Researcher: The target is a DUF424 family protein from a Candidatus Woesearchaeota archaeon.

Target sequence: MIFVKEHIHNNRKLLAICDGNLIGKIFEEGDKILNVSKNFYHGEPMFEKDILKLIEDNILLNIVGDESIKFALKNELIDKKGIIRIKNIPHAMLL

Starting binder: MKDLADYFDKLTVFVKAGEFQFDMPEIIKKAKKLVEQGDERSVDAALDFAEAVLNSEAPLSKKERKEIESIYKKAKELRKALQ

Predicted starting complex, target first:
Amino acid sequence: MIFVKEHIHNNRKLLAICDGNLIGKIFEEGDKILNVSKNFYHGEPMFEKDILKLIEDNILLNIVGDESIKFALKNELIDKKGIIRIKNIPHAMLL
Amino acid sequence: MKDLADYFDKLTVFVKAGEFQFDMPEIIKKAKKLVEQGDERSVDAALDFAEAVLNSEAPLSKKERKEIESIYKKAKELRKALQ
């Protein structure tokens, strides 16, 4: 299940989009760390069609997990080249 | 990302939201360049970013914190001079 947390600062919207089973976990690989912190990622469960309703021009995105990244790629929200993997967990951002 | 000031305005949103998973040495290098541009827009963006980081729970090394503090002080001085 995909979780979405909306962050609004300086009149800009940022969506933290994440696979629910990853929330609260920390993944380390070499000198890289992926911290799926509850404060940033623990929003509301949301169906893909409803997530799309939140997308607007100049949206900022932070996306973690296989299901969430698949959704983002399917809807052309991110570029495949921008995906990094830590312990095989994919993470991408749209700035 | 058309200019460096806009890039830092966006990074500031992530910092305020509690996201700290950045390549901090690279970001610091770019922030120093932003301050060196010296115009009001760049100085304001650098000041806002440095302040957000220093007021956050970002895990900074001792060196990184000192560098961010230096950027903050420089931006603050330049902003005062531009008034």
């Amino acid at each position: 299940m995909i979780f979405v947390k909306e962050h609004i600062h300086n009149n800009r919207k940022l969506l933290a989009i994440c696979d629910g089973n990853l929330i609260g976990k920390i993944f380390e690989e070499g000198d890289k760390i992926l911290n799926v912190s509850k404060n940033f990622y623990h929003g509301e469960p949301m169906f893909e069609k409803d997530i799309l309703k939140l997308i607007e021009d100049n949206i900022l995105l932070n996306i973690v997990g296989d299901e969430s990244i698949k959704f983002a790629l399917k809807n052309e929200l991110i570029d495949k080249k921008g995906i990094i993997r830590i312990k095989n967990i994919p993470h991408a951002m749209l700035l | 990302m058309k200019d460096l000031a806009d890039y830092f305005d966006k990074l500031t949103v992530f910092v305020k939201a509690g996201e700290f998973q950045f390549d901090m040495p690279e970001i610091i290098k770019k922030a120093k360049k932003l301050v060196e541009q010296g115009d009001e827009r760049s100085v304001d963006a650098a000041l806002d970013f440095a302040e957000a980081v220093l007021n956050s729970e970002a895990p900074l090394s001792k060196k990184e914190r000192k560098e961010i503090e230096s950027i903050y002080k420089k931006a603050k001085e330049l902003r005062k001079a531009l008034q």

Modeller: All structures and effects here are computed predictions about the interface, not measurements.

Researcher: Does binding get worse or better with the binder edits F14→M and K16→R?

Modeller: Much worse, the prediction says. Methionine keeps the ring's contacts with target L14, M93 and L95 but misses L60. Arginine still touches target H9 but loses lysine's hydrogen bonds to H9 and N10. Either edit could be responsible.

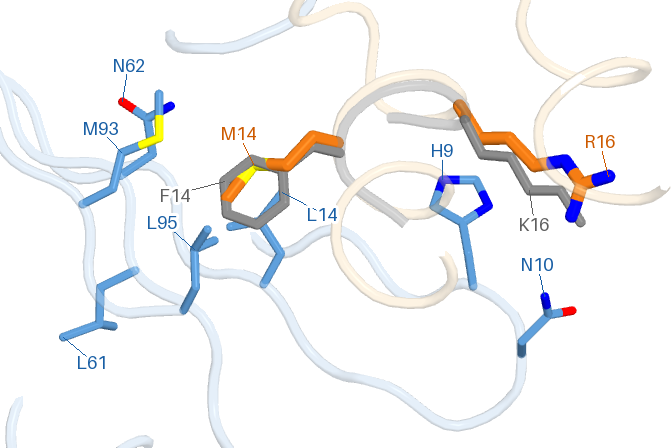
F14→M and K16→R near target H9, N10, L14 and M93, with old side chains gray, new ones orange and the target blue. Here and below, any dashes link polar atoms that lie close in one sampled model; only those that persist from model to model count as bonds in the text.

Researcher: Claim: a mutant with A17→I, E19→L and Q21→E binds about as well as the parent. True or false?

Modeller: False; predicted binding is far worse, with no reliable placement. In the parent, A17 on the first helix sits against target H7 and F40, where isoleucine may be too bulky. The loop edits also alter contacts with target F40, L34 and N35, so the cause is uncertain.

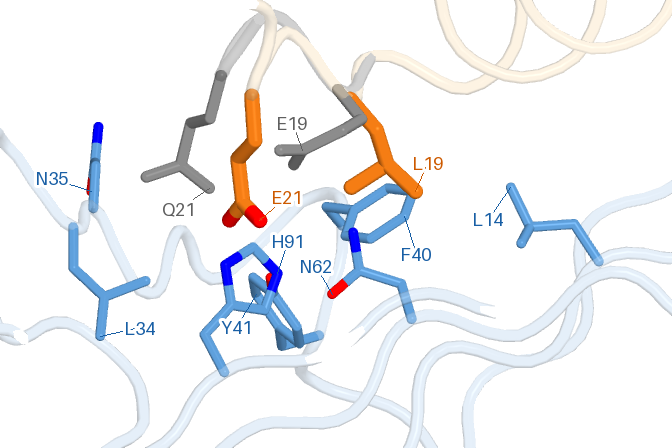
Q21→E and E19→L, overlaid on the parent's pose, near target L34, N35 and F40.

Researcher: Is binding impaired by D6→W, K16→V and E19→N?

Modeller: No, it's predicted to be preserved. The binder loses D6's salt bridge to target R12 and K16's hydrogen bonds, but its D9 takes up R12 and N19 bonds to target N62. These may offset each other. The parent stays.

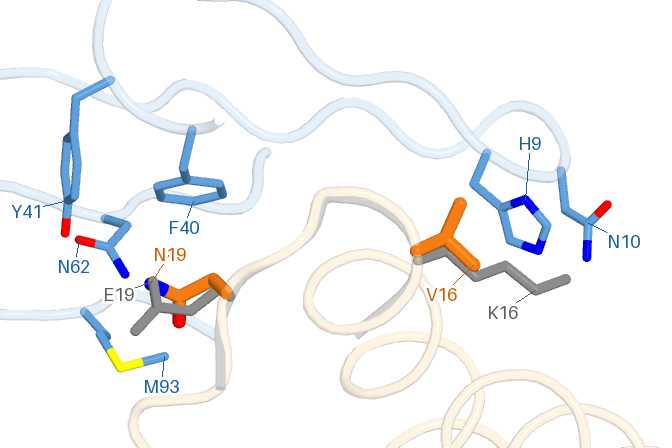
E19→N and K16→V near target H9, N10, F40 and N62.

Researcher: Worse or better with F14→M and Q21→N?

Modeller: Better, by prediction, and this becomes the parent. M14 now lies against target L14 and N62, while binder E19 gains a hydrogen bond to N62. The shorter N21 still touches target L34 and bonds to the N35 backbone. So methionine can suit position 14, and the first mutant's trouble probably involves K16→R.

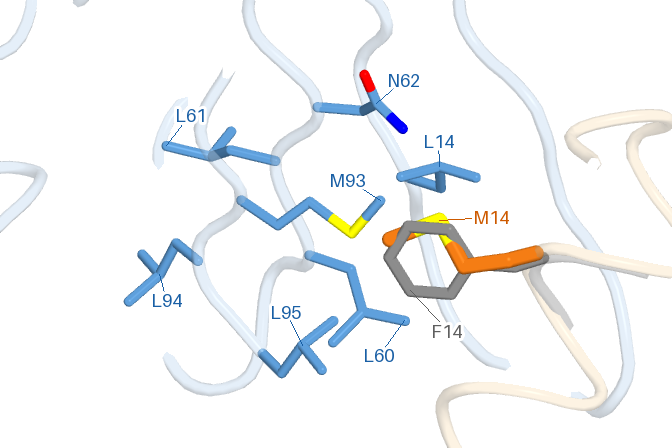
F14→M near target L14, L60, N62 and M93.

Researcher: V13→E with E19→F binds about like the new parent. True or false?

Modeller: False; it's modelled to bind worse. Valine's contacts with target R12, L14 and L60 give way to one with H9, and binder K16 loses its hydrogen bonds. F19 touches more of the target but cannot bond to N62. A charge may fit poorly beside those leucines.

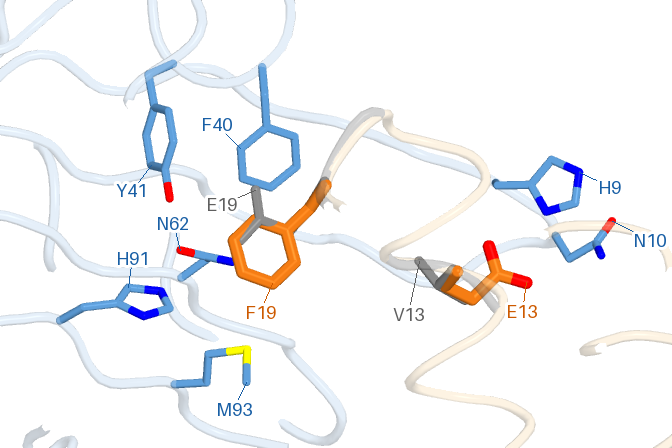
E19→F and V13→E near target H9, F40, N62 and H91.

Researcher: Do K10→L, L11→R and N21→S impair binding?

Modeller: Yes, severely in the prediction, which finds no dependable pose. The parent's K10 lies along target L60 and L95 and bonds to the L95 backbone, something leucine's side chain cannot do. Arginine also replaces a greasy residue grazing L95, and serine shortens the loop's reach.

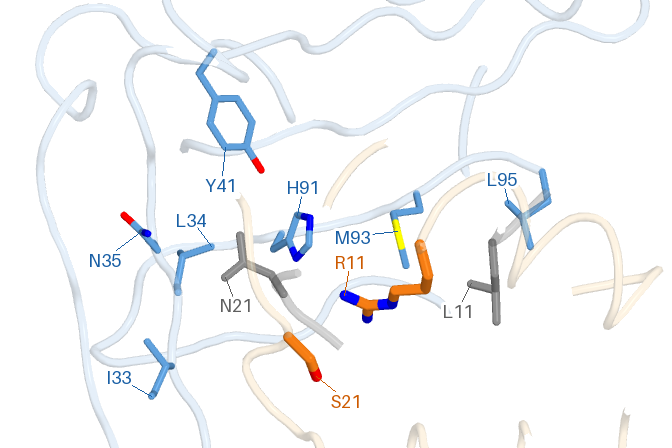
N21→S and L11→R near target L34, N35 and L95.

Researcher: Which way does binding go with M14→W and N21→W?

Modeller: The prediction is far worse, with no convincing complex. Tryptophans may be too large for the spaces methionine fills by target L14 and N62, and asparagine by L34 and N35.

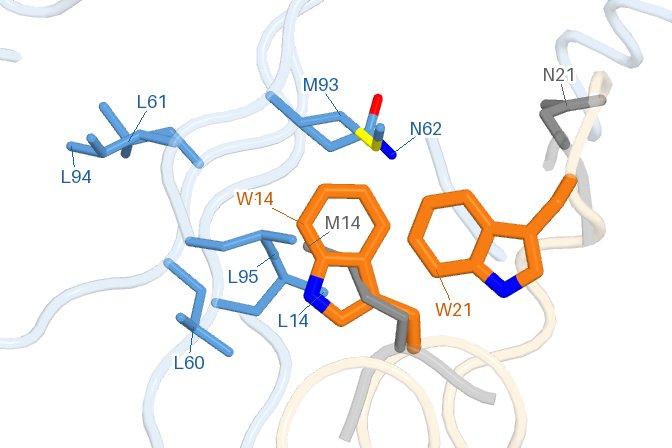
M14→W and N21→W, with target L14, L60, N62 and M93.

Researcher: Claim: K10→Y, M14→Y and A17→T leave binding about equal.

Modeller: False; it's expected to be much weaker, and the binder's position is unresolved. All three enlarge side chains on the helix face meeting target L60, L14 and F40. Crowding is plausible, though phenylalanine fits at 14 in the starting design.

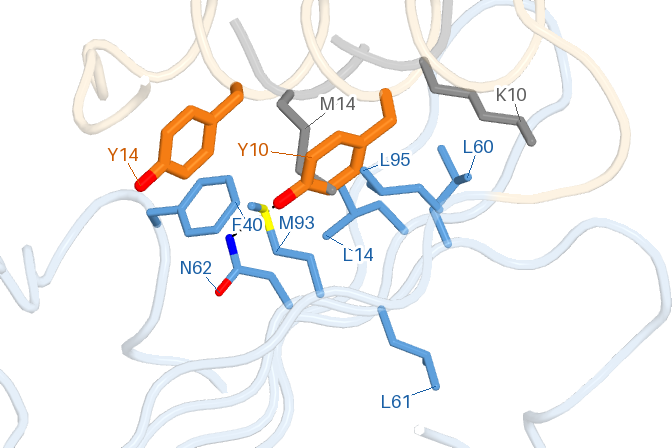
K10→Y and M14→Y near target L14, L60 and L95.

Researcher: Is binding impaired by Y7→E and N21→S?

Modeller: Yes, it's predicted to weaken. Glutamate gives up tyrosine's contact with target L95. Serine keeps the hydrogen bond to the target N35 backbone but no longer rests against L34 and N35. Lost packing at either site could explain it.

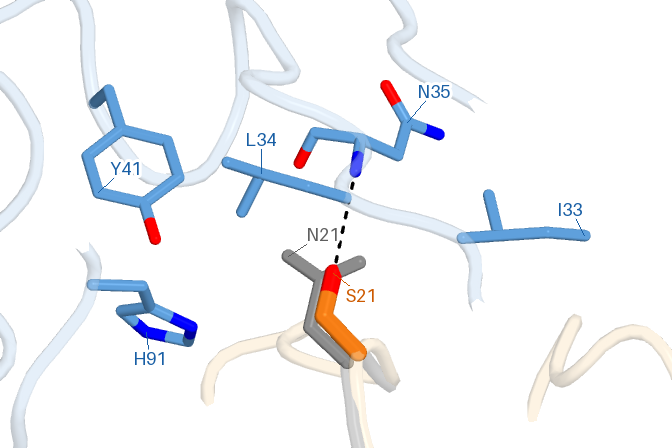
N21→S near target L34, N35 and Y41.

Researcher: Worse or better with V13→D, M14→F and E19→N?

Modeller: Far worse, as modelled, despite new contacts. D13 pairs with target R12 and bonds to N10, F14 spreads across the hydrophobic patch, and N19 adds a bond to target Y41. But position 13 again leaves the target leucines, and binder K16 loses its hydrogen bonds, which may outweigh the gains.

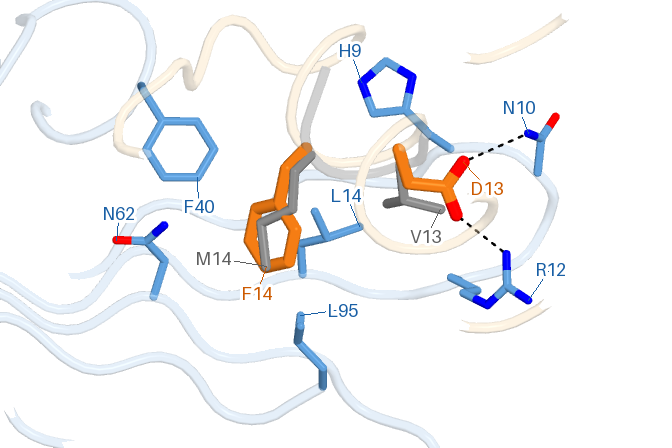
M14→F and V13→D near target N10, R12, L14 and F40.

Researcher: True or false: V13→Y with E19→G matches the parent?

Modeller: False; computed binding is worse. Tyrosine keeps valine's contacts and bonds to the target backbone at H7, H9 and R12, while glycine drops the bond to target N62. Binder K16 loses its hold on H9 and N10, as with every replacement of V13, suggesting that valine leaves it room.

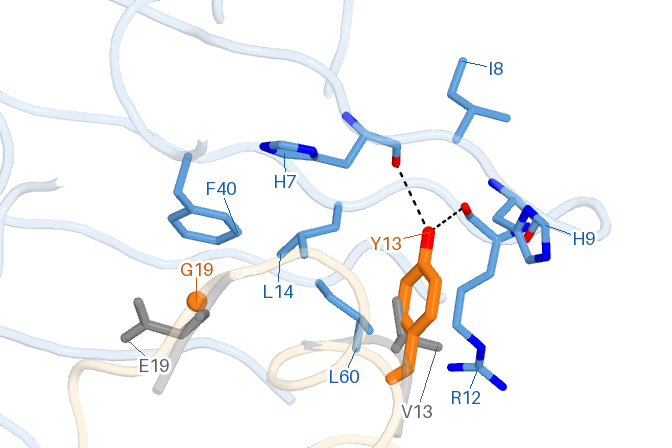
V13→Y and E19→G near target H7, H9, R12 and F40.

Researcher: Does binding suffer with L11→E and E19→K?

Modeller: Yes, heavily in the prediction, with no trustworthy pose. L11 only grazes target L95, so a charge there may instead disturb the binder's own packing. Lysine reverses the charge beside target F40 and N62.

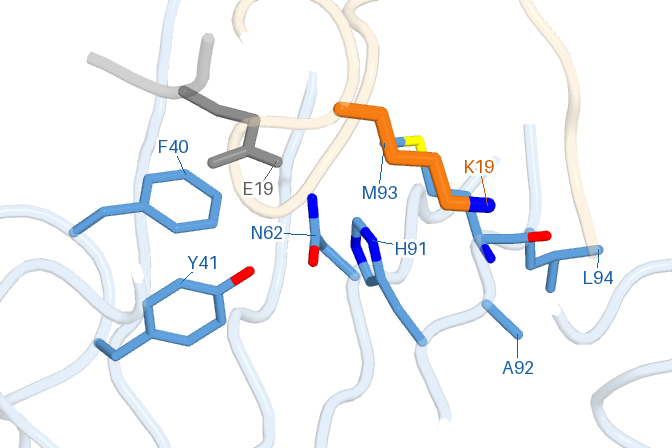
E19→K, overlaid on the parent's pose, near target F40, N62 and H91.

Researcher: Do E19→R and N21→H make binding worse or better?

Modeller: Much worse, by prediction. Arginine trades the bond to target N62 for one to H91. Histidine keeps the bond to target N35 but leaves L34, and binder V13 slips off target L14. These modest changes don't fully explain so large a drop.

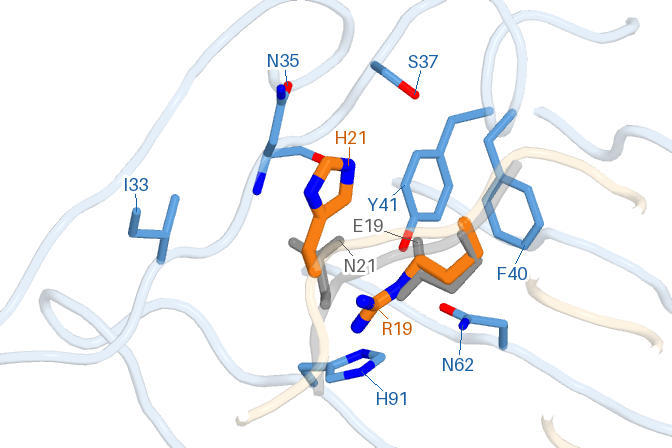
N21→H and E19→R near target N35, F40, N62 and H91.

Researcher: Claim: K10→L, A17→W and E19→I make little difference.

Modeller: False; predicted binding falls sharply, and no clear arrangement emerges. The hydrogen bonding of binder K10 to target L95 and of E19 to target N62 is removed, and tryptophan probably overfills alanine's place against target H7 and F40.

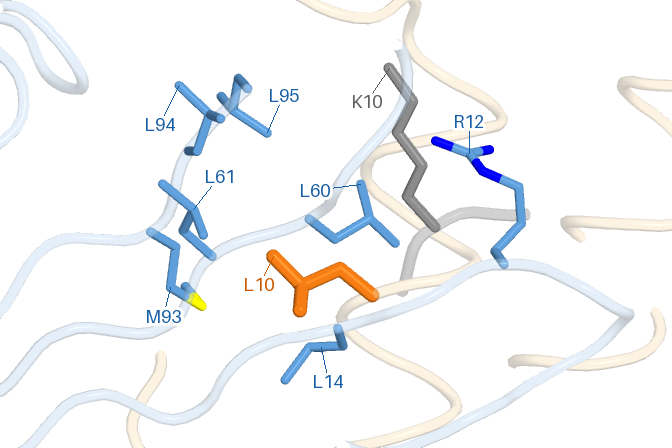
K10→L near target R12, L60 and L95.

Researcher: Is binding impaired by Y7→I, K16→Y and A17→Q?

Modeller: Yes, greatly, as computed, and the binder finds no settled position. The edits change the parent's contacts with target L95, H9 and N10, and again enlarge position 17. That suggests a tight space there, although A17 never changes alone.

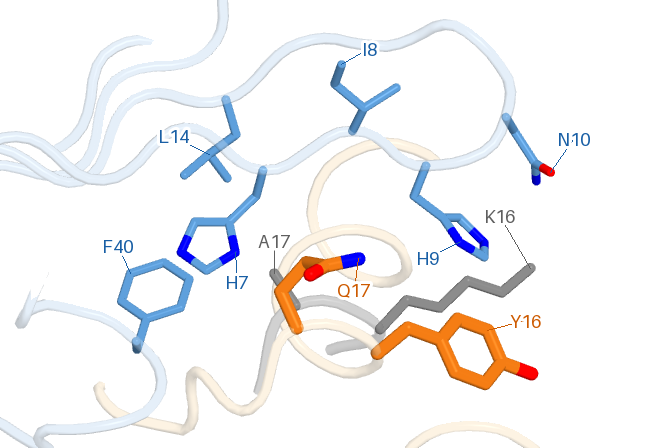
A17→Q and K16→Y near target H7, H9, N10 and F40.

Researcher: Worse or better with E19→G, D48→E and E77→K?

Modeller: Better, the prediction says, and all three carry forward. On the third helix, the longer E48 reaches target N10 with a new hydrogen bond; K77 makes no lasting contact. Glycine gives up the bond to target N62, but binder M14 gains target M93 and N21 bonds to target Y41. Both gains also accompany glycine in the V13→Y mutant, so it may let the loop settle differently.

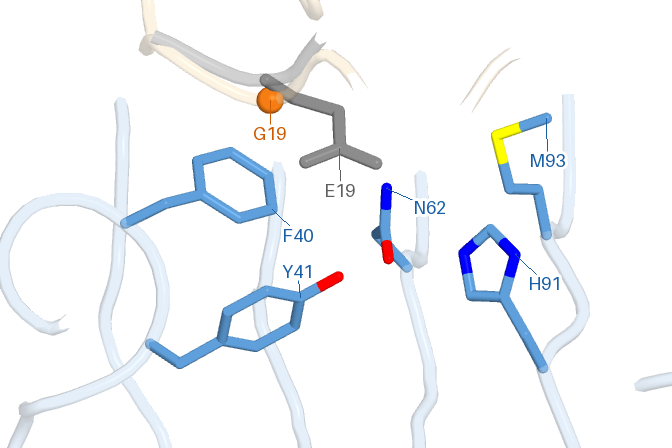
E19→G near target F40, Y41 and N62.

Researcher: True or false: F22→I with K30→I binds about like this parent?

Modeller: False; it's predicted to bind better, and both edits are kept. In the loop, isoleucine touches target M93 just as phenylalanine does, while position 30 on the second helix stays clear of the target. Binder K10 moves near the like-charged target R12. The contacts don't explain the gain.

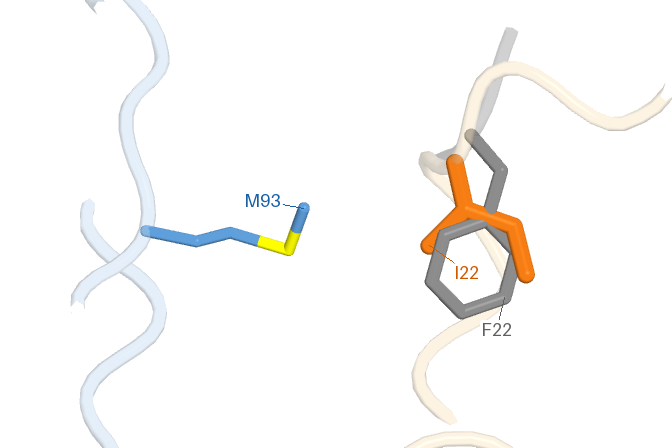
F22→I beside target M93.

Researcher: Which design is best overall?

Modeller: That last mutant, carrying F14→M, E19→G, Q21→N, F22→I, K30→I, D48→E and E77→K. It has a confidently modelled interface and is predicted to bind far better than the start.

Final binder: MKDLADYFDKLTVMVKAGGFNIDMPEIIKIAKKLVEQGDERSVDAALEFAEAVLNSEAPLSKKERKEIESIYKKAKKLRKALQ

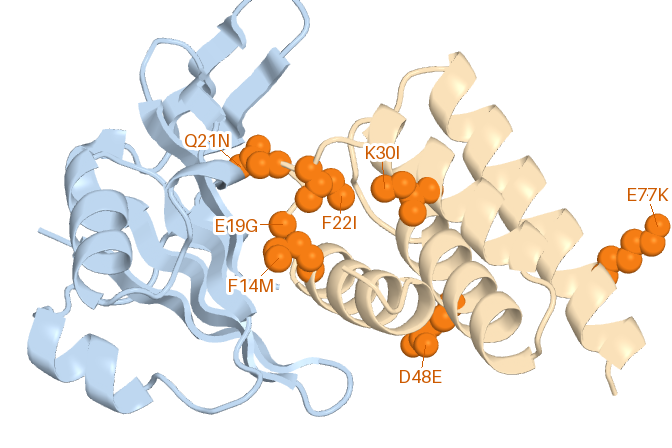
The final complex, with the target pale blue, the binder pale orange and side chains that differ from the start as orange spheres.

Researcher: What does this target want from a binder?

Modeller: The predictions favor moderate-sized nonpolar side chains over target L14, L60 and M93, supplied by binder V13, M14 and I22, with Y7 and the long stem of K10 covering target L95. They favor a small A17 against target H7 and F40.

Around that patch they favor polar partners: binder K16 and E48 for target N10, D6 for target R12, and N21 for target Y41 and the N35 backbone. Position 19 can shrink to glycine.

They disfavor acidic or bulky residues at 13, enlarging 17, replacing K10, a charge at 11, a positive charge at 19 and tryptophans at 14 and 21. These lessons are inferred from combined edits, and extra contacts alone don't guarantee better predicted binding.